Student: The target is the UPF0102 protein A2Y22_02445 from Eubacteriales: MNKRKIGGEAEEVAAKYLESKGYKIVEKNYNCSFGEIDIIARKDGFFIFIEVKYRRDLSYGYPVEAVTYSKQKVIRKVATLYIKHKNLIFEKNFRFDVVGILGELEFPTISLIENAF

The starting binder is a nanobody: QVQLQESGGGLVQAGGSLRLSCAASGTIFSTNAMGWYRQAPGKEREFVATISLIGNTYYADSVKGRFTISRDNAKNTVYLQMNSLKPEDTAVYYCAVHIVDGSTVLRILVYWGQGTQVTVSS

Modelled complex:
């Protein structure tokens, strides 16, 4: 199994988890020249940009701890472009969430940090 | 300071047409969504139409099918073509720019022009 397939499976696990928590998925895998956003969703009046981090084990720390300041800046830039392109002028509340997935994807440990950055 | 200059307002009979124009600086125009709002006497300012950086449009229900928003990138100008005008369309029309501020808290800021009067007589 290559990394791209495992990443896609992790994102699907995250999407199902988020739906179980009342998130309404708007779009997955938004890409532009500056980078990408894994999942975009709505919940409770928020328009939410979501980063999914997957680790099989703790060799590289907890998944939610892996979102660097540099990565946060990229995500903010891509989100800004998304808002402009989709013309989201009526959305008043935006936030960034992180879904961390640890372990085997069949039996993962999932954590959600709302308003992570 | 954001500078928006509207033109094209005036008096027109019901059923008539007008075309509003709004010029913006190249940087403001090329990096932001543009739009039109209106304010009738004694009422709050209301949304009319918007056009995104890449040309996606959205309209208030009250003007759908009658008004068309467009942008001319060569002239840094946004237009509002208003057809089949009704007395209810009488208002001051404001050009707007929607600026996404993502530096700390992601938010949308709106900046207005001075407005142009549109009066539709019955």
């Amino acid at each position: 199994m290559n990394k791209r397939k495992i990443g896609g499976e992790a994102e699907e696990v995250a999407a199902k988890y988020l739906e179980s928590k009342g998130y309404k998925i708007v779009e997955k895998n938004y890409n532009c020249s500056f980078g990408e956003i894994d999942i975009i969703a709505r919940k409770d009046g928020f328009f939410i940009f979501i980063e999914v981090k997957y680790r099989r084990d703790l060799s590289y720390g907890y998944p939610v701890e892996a979102v660097t300041y540099s990565k946060q800046k990229v995500i903010r830039k891509v989100a800004t472009l998304y808002i402009k392109h989709k013309n989201l002028i009526f959305e008043k509340n935006f936030r960034f969430d992180v879904v961390g997935i640890l372990g085997e994807l069949e039996f993962p440990t999932i954590s959600l940090i709302e308003n992570a950055f | 300071q954001v500078q928006l200059q509207e033109s094209g307002g005036g008096l027109v009979q019901a059923g008539g047409s007008l075309r509003l124009s709004c010029a913006a600086s190249g940087t403001i125009f090329s990096t932001n969504a543009m739009g039109w709002y209106r304010q009738a006497p004694g009422k709050e300012r209301e949304f009319v139409a918007t056009i995104s950086l890449i040309g996606n449009t959205y309209y208030a229900d009250s003007v759908k099918g009658r008004f068309t928003i467009s942008r001319d990138n060569a002239k840094n100008t946004v237009y509002l073509q208003m057809n089949s005008l009704k007395p209810e369309d009488t208002a001051v029309y404001y050009c707007a720019v929607h600026i996404v501020d993502g530096s700390t808290v992601l938010r949308i800021l709106v900046y207005w022009g001075q407005g142009t009067q549109v009066t539709v007589s019955s």

Where do they meet?

Tutor: The site takes in a target helix spanning Arg76 to Lys86, the following loop with Asn87, Ile89 and Phe90, and the strand residues Phe49, Phe94 and Phe96. The binder approaches with all three CDR loops and its framework Phe47. Numbering is sequential along each chain and follows no antibody scheme. Every structure and outcome we discuss is a computed prediction, with no experiment behind it.

Student: How does glycine in place of Ser52, in CDR2, compare with the starting binder?

Tutor: It probably outperforms it. The serine rests against target Asn87, which glycine only grazes. Binder Tyr58 shifts from target Phe90 to Asn87, and binder Ile54 loses target His85. Removing the side chain may let CDR2 settle more comfortably around Asn87. This mutant becomes the parent, the best design so far, on which we build.

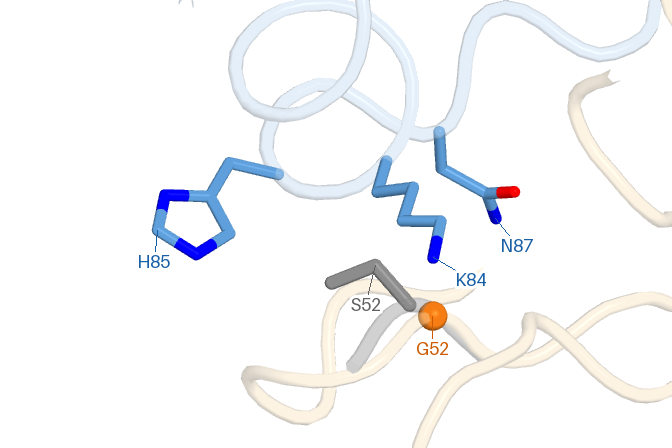
Glycine in place of Ser52 near target Lys84, His85 and Asn87, with the old side chain gray, the new residue orange and the target's residues blue. Throughout, dashed lines are the polar contacts of just the one model drawn; some don't hold up in repeat predictions, and the text doesn't count them.

Student: What would you expect proline in place of Ala33, in CDR1, to do to binding?

Tutor: Probably nothing. Alanine just brushes target Asn87, whereas proline lies against target Lys84 and Ile89, and binder Leu53 picks up target His85. The added contacts bring no evident benefit, so alanine stays.

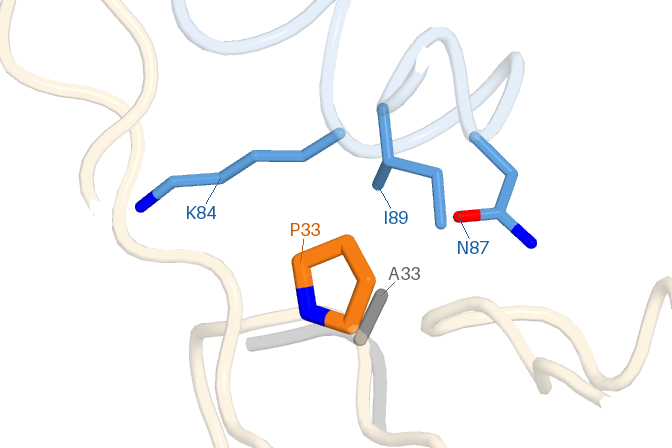
Proline in place of Ala33, with target Lys84, Asn87 and Ile89.

Student: Is valine in place of Ile51, in CDR2, a gain-of-binding mutation?

Tutor: No, it is predicted to be neutral. Either residue hardly reaches target Asn87, so trimming one carbon seems to change little at the interface. The parent keeps isoleucine.

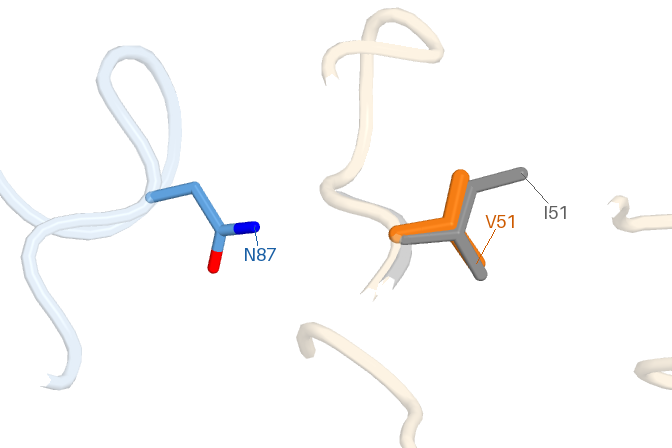
Valine in place of Ile51, with target Asn87.

Student: Does isoleucine in place of Leu53, also in CDR2, leave the nanobody holding the target better or worse than the parent does?

Tutor: Better, by prediction. Leucine leans on target Lys84 alone, while isoleucine meets both Lys84 and His85. The two side chains are the same size, so branching nearer the backbone probably suits this end of the helix. The mutation is carried forward.

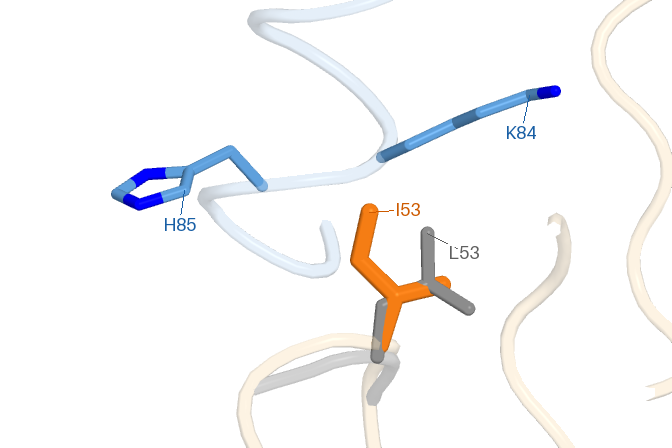
Isoleucine in place of Leu53, with target Lys84 and His85.

Student: How does isoleucine in place of Thr50, in CDR2, stack up against the parent?

Tutor: It is predicted to fall behind. In the parent, threonine both touches target Ile89 and hydrogen-bonds to target Asn87. Isoleucine keeps the nonpolar contact but has no hydroxyl for the bond. Binder Asn56 gains a backbone hydrogen bond to Asn87, apparently too little compensation, so threonine stays.

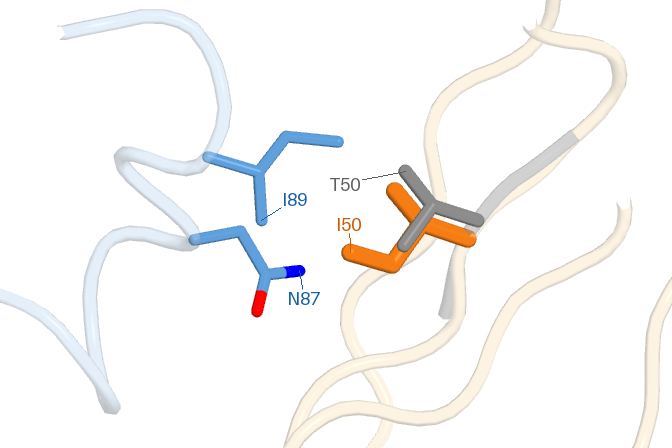
Isoleucine in place of Thr50, with target Asn87 and Ile89.

Student: How would you rate tryptophan in place of Asn32, in CDR1?

Tutor: It probably underperforms the parent by a wide margin. Asparagine only skims target Lys84, and tryptophan finds no stable contact. Next door, binder Thr31 loses its backbone hydrogen bond to Lys84. The large ring may distort CDR1, which would explain why a position with so little contact matters. Asparagine is retained.

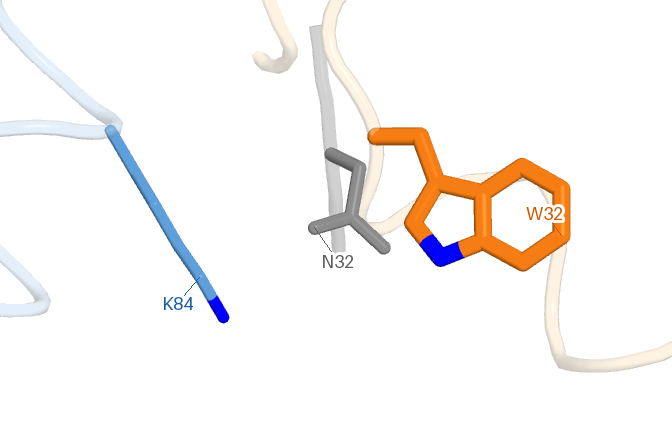
Tryptophan in place of Asn32, with target Lys84.

Student: What is alanine in place of Val100, in CDR3, expected to do to binding strength?

Tutor: Probably weaken it greatly. Valine nestles among Thr80, Ile83 and Lys84 on the target helix. With alanine, the binder cannot be placed reliably, so I cannot describe new contacts. Losing two methyl groups plausibly leaves an important spot underfilled. Valine stays.

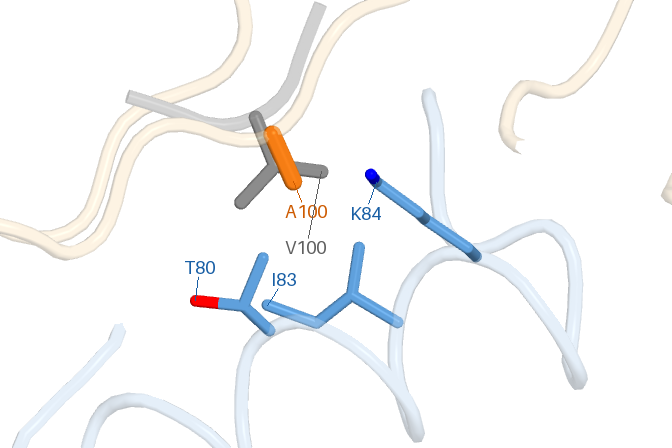
Alanine in place of Val100, with target Thr80, Ile83 and Lys84.

Student: Does serine in place of Thr104, in CDR3, count as a gain?

Tutor: No, modelled binding is about unchanged. Both residues make a backbone hydrogen bond to target Arg76, which presumably has no need of threonine's methyl group. The parent stands.

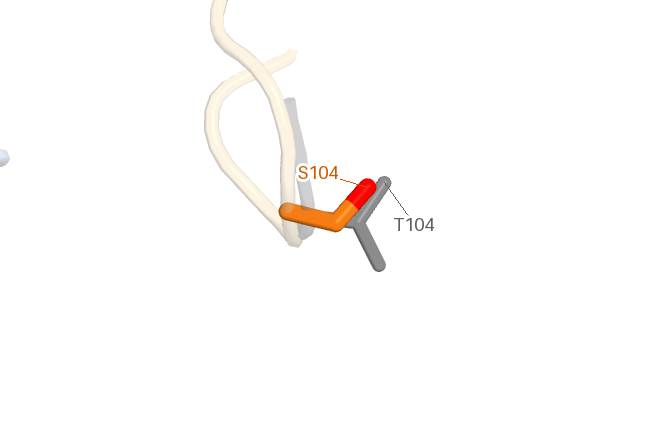
Serine in place of Thr104, with no target residue near enough to draw.

Student: With isoleucine in place of Asn56, in CDR2, does the mutant bind better or worse than the parent?

Tutor: Neither; the predictions look about equal. Asparagine hydrogen-bonds to the backbone of target His85. Isoleucine instead sits against target Lys86 and Asn87, with a backbone hydrogen bond to the latter. Binder Tyr58 also gains a hydrogen bond to the Lys86 backbone and contact with target Phe90. The gains and the loss may cancel, and asparagine is kept.

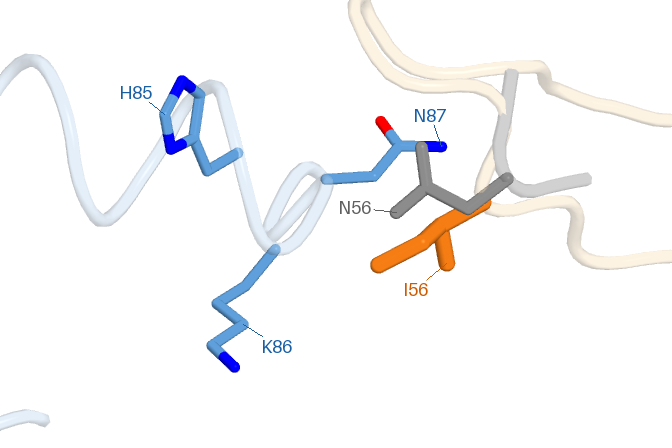
Isoleucine in place of Asn56, with target His85, Lys86 and Asn87.

Student: Where does phenylalanine in place of Val100 stand against the parent?

Tutor: Far behind it, as computed. No trustworthy arrangement emerges to replace valine's fit against target Thr80, Ile83 and Lys84. Since alanine also fares badly, I infer that this spot selects for size and shape as well as hydrophobicity, and that the ring is too large. Valine stays again.

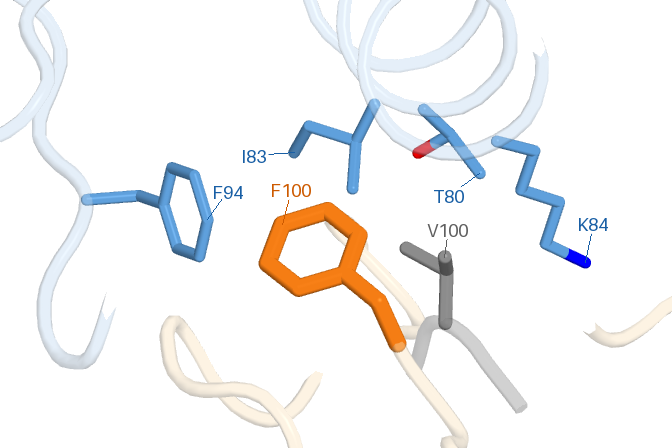
Phenylalanine in place of Val100, with target Thr80, Ile83, Lys84 and Phe94.

Student: How does glycine in place of Ala33 compare with the parent?

Tutor: It probably matches it. Alanine's faint contacts with target Asn87 and Ile89 disappear, while binder Tyr58 gains a hydrogen bond to the backbone of target Lys86. Together with the proline mutant, this suggests a position that tolerates various small residues. Alanine remains.

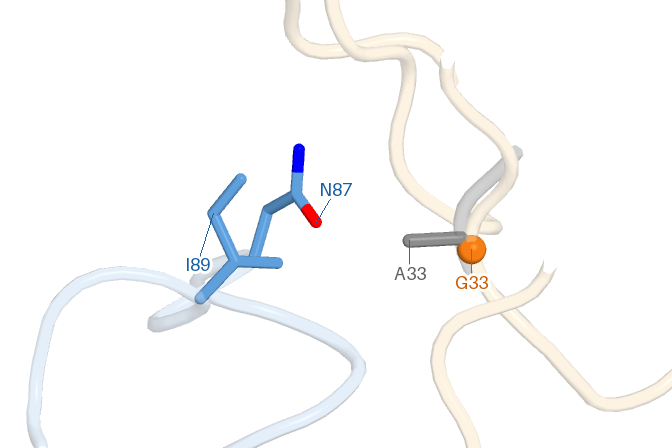
Glycine in place of Ala33, with target Asn87 and Ile89.

Student: What, if anything, would you expect tyrosine in place of Thr104 to do to binding?

Tutor: Probably nothing. The backbone hydrogen bond to target Arg76 persists, and the ring adds no contact. Serine, threonine and tyrosine all fare alike, so the side chain likely points away from the target. We keep threonine.

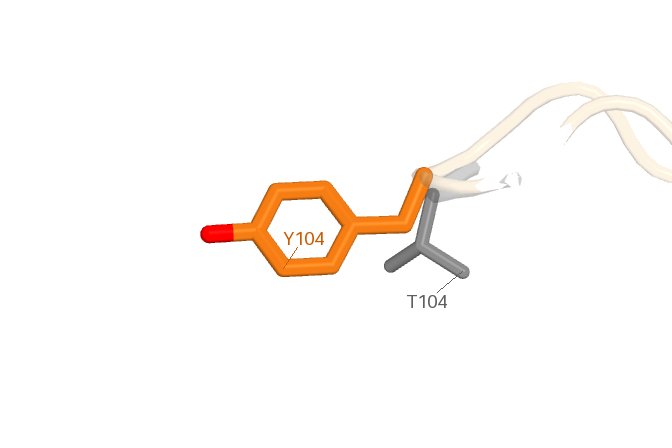
Tyrosine in place of Thr104, with no target residue near enough to draw.

Student: Should phenylalanine in place of Gly52 be considered a gain-of-binding mutation?

Tutor: No, it is predicted to lose a great deal of binding. Where glycine grazes target Asn87, the ring presses on Asn87 and Ile89, and binder Tyr58 regains target Phe90. But binder Thr50 loses both its hydrogen bond to Asn87 and its contact with Ile89, and binder Ile53 loses target His85. The ring seems to crowd out useful neighbours, which fits with glycine also beating serine. Glycine stays.

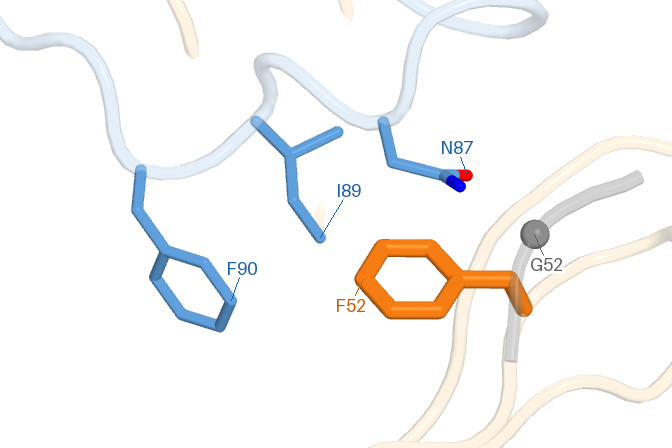
Phenylalanine in place of Gly52, with target Asn87, Ile89 and Phe90.

Student: With aspartate in place of Gly102, in CDR3, does the nanobody bind the target better or worse than the parent does?

Tutor: Better, according to the prediction. Glycine scarcely meets target Arg76, whereas aspartate lies against it and forms a salt bridge. Binder Thr104 gives up its backbone hydrogen bond to that arginine, and binder Tyr58 gains a hydrogen bond to the backbone of target Lys86. Pairing opposite charges probably outweighs the loss. This mutant becomes the parent.

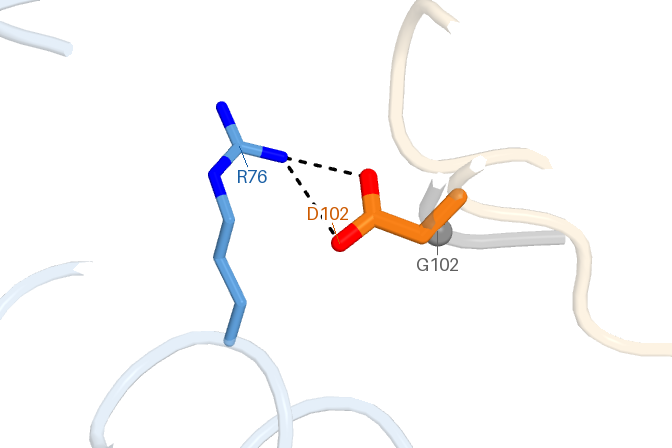
Aspartate in place of Gly102, with target Arg76.

Student: How does glutamine in place of Asp102 stack up?

Tutor: It is expected to trail the parent. Glutamine still lies against target Arg76, and it hydrogen-bonds to that residue's side chain and backbone and to target Thr80. Being uncharged, though, it cannot form the salt bridge. Charge appears to be worth more here than the added hydrogen bonds, so aspartate is kept.

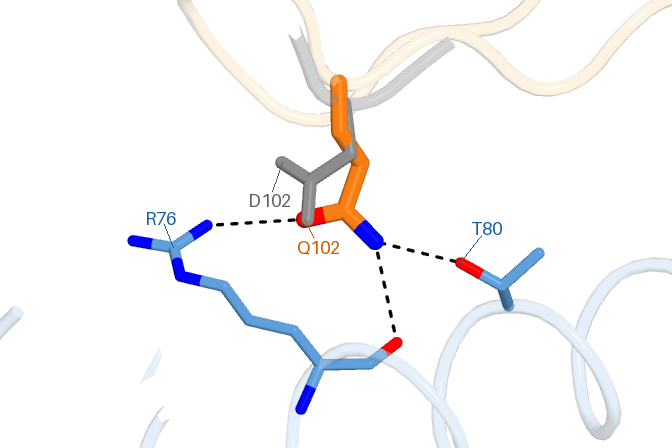
Glutamine in place of Asp102, with target Arg76 and Thr80.

Student: How would you rate leucine in place of Ile51?

Tutor: It probably matches the parent. Like isoleucine and valine, leucine makes only glancing contact with target Asn87, so the interface seems indifferent among these three. Isoleucine stays.

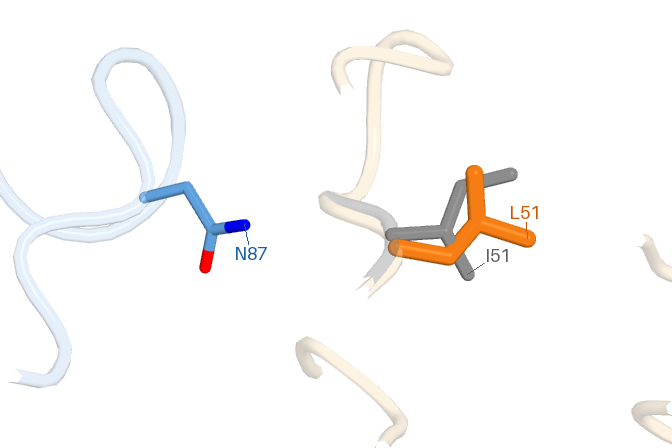
Leucine in place of Ile51, with target Asn87.

Student: Which design comes out best overall?

Tutor: The one with glycine in place of Ser52, isoleucine in place of Leu53 and aspartate in place of Gly102. It is predicted to bind far better than the starting nanobody, and its interface is modelled with confidence.

Its sequence is: QVQLQESGGGLVQAGGSLRLSCAASGTIFSTNAMGWYRQAPGKEREFVATIGIIGNTYYADSVKGRFTISRDNAKNTVYLQMNSLKPEDTAVYYCAVHIVDDSTVLRILVYWGQGTQVTVSS

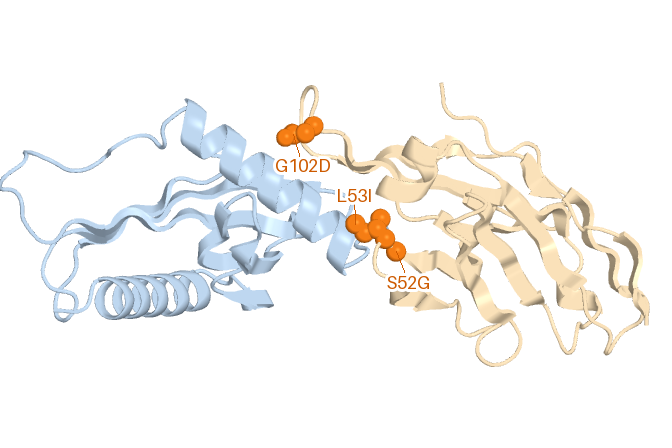
The whole final complex, with the target pale blue, the binder pale orange and the side chains that differ from the start as orange spheres.

Student: So what does this target want from a binder?

Tutor: The predictions favor a hydrophobic core with well-placed polar contacts around it. In CDR3, Val100 fits against target Thr80, Ile83 and Lys84. Binder Leu106 covers target Phe49, Ile83, Phe94 and Phe96, and binder Ile108, His98 and Phe47 gather around target Ile89. None of those four is mutated here, so their importance is inferred from contacts alone.

Around that core, the favored binder has a negative charge at 102 facing target Arg76, isoleucine at 53 against target Lys84 and His85, threonine at 50 to hydrogen-bond with target Asn87, and glycine at 52 to leave room. Binder Thr31, Asn56 and Tyr58 add hydrogen bonds at the end of the target helix, while binder positions 33, 51, 56 and 104 accept the replacements tried without improving.

The predictions argue against bulky rings at binder positions 32 and 52, a much smaller or larger residue at 100, and giving up the hydroxyl at 50 or the charge at 102, even when new contacts appear in exchange.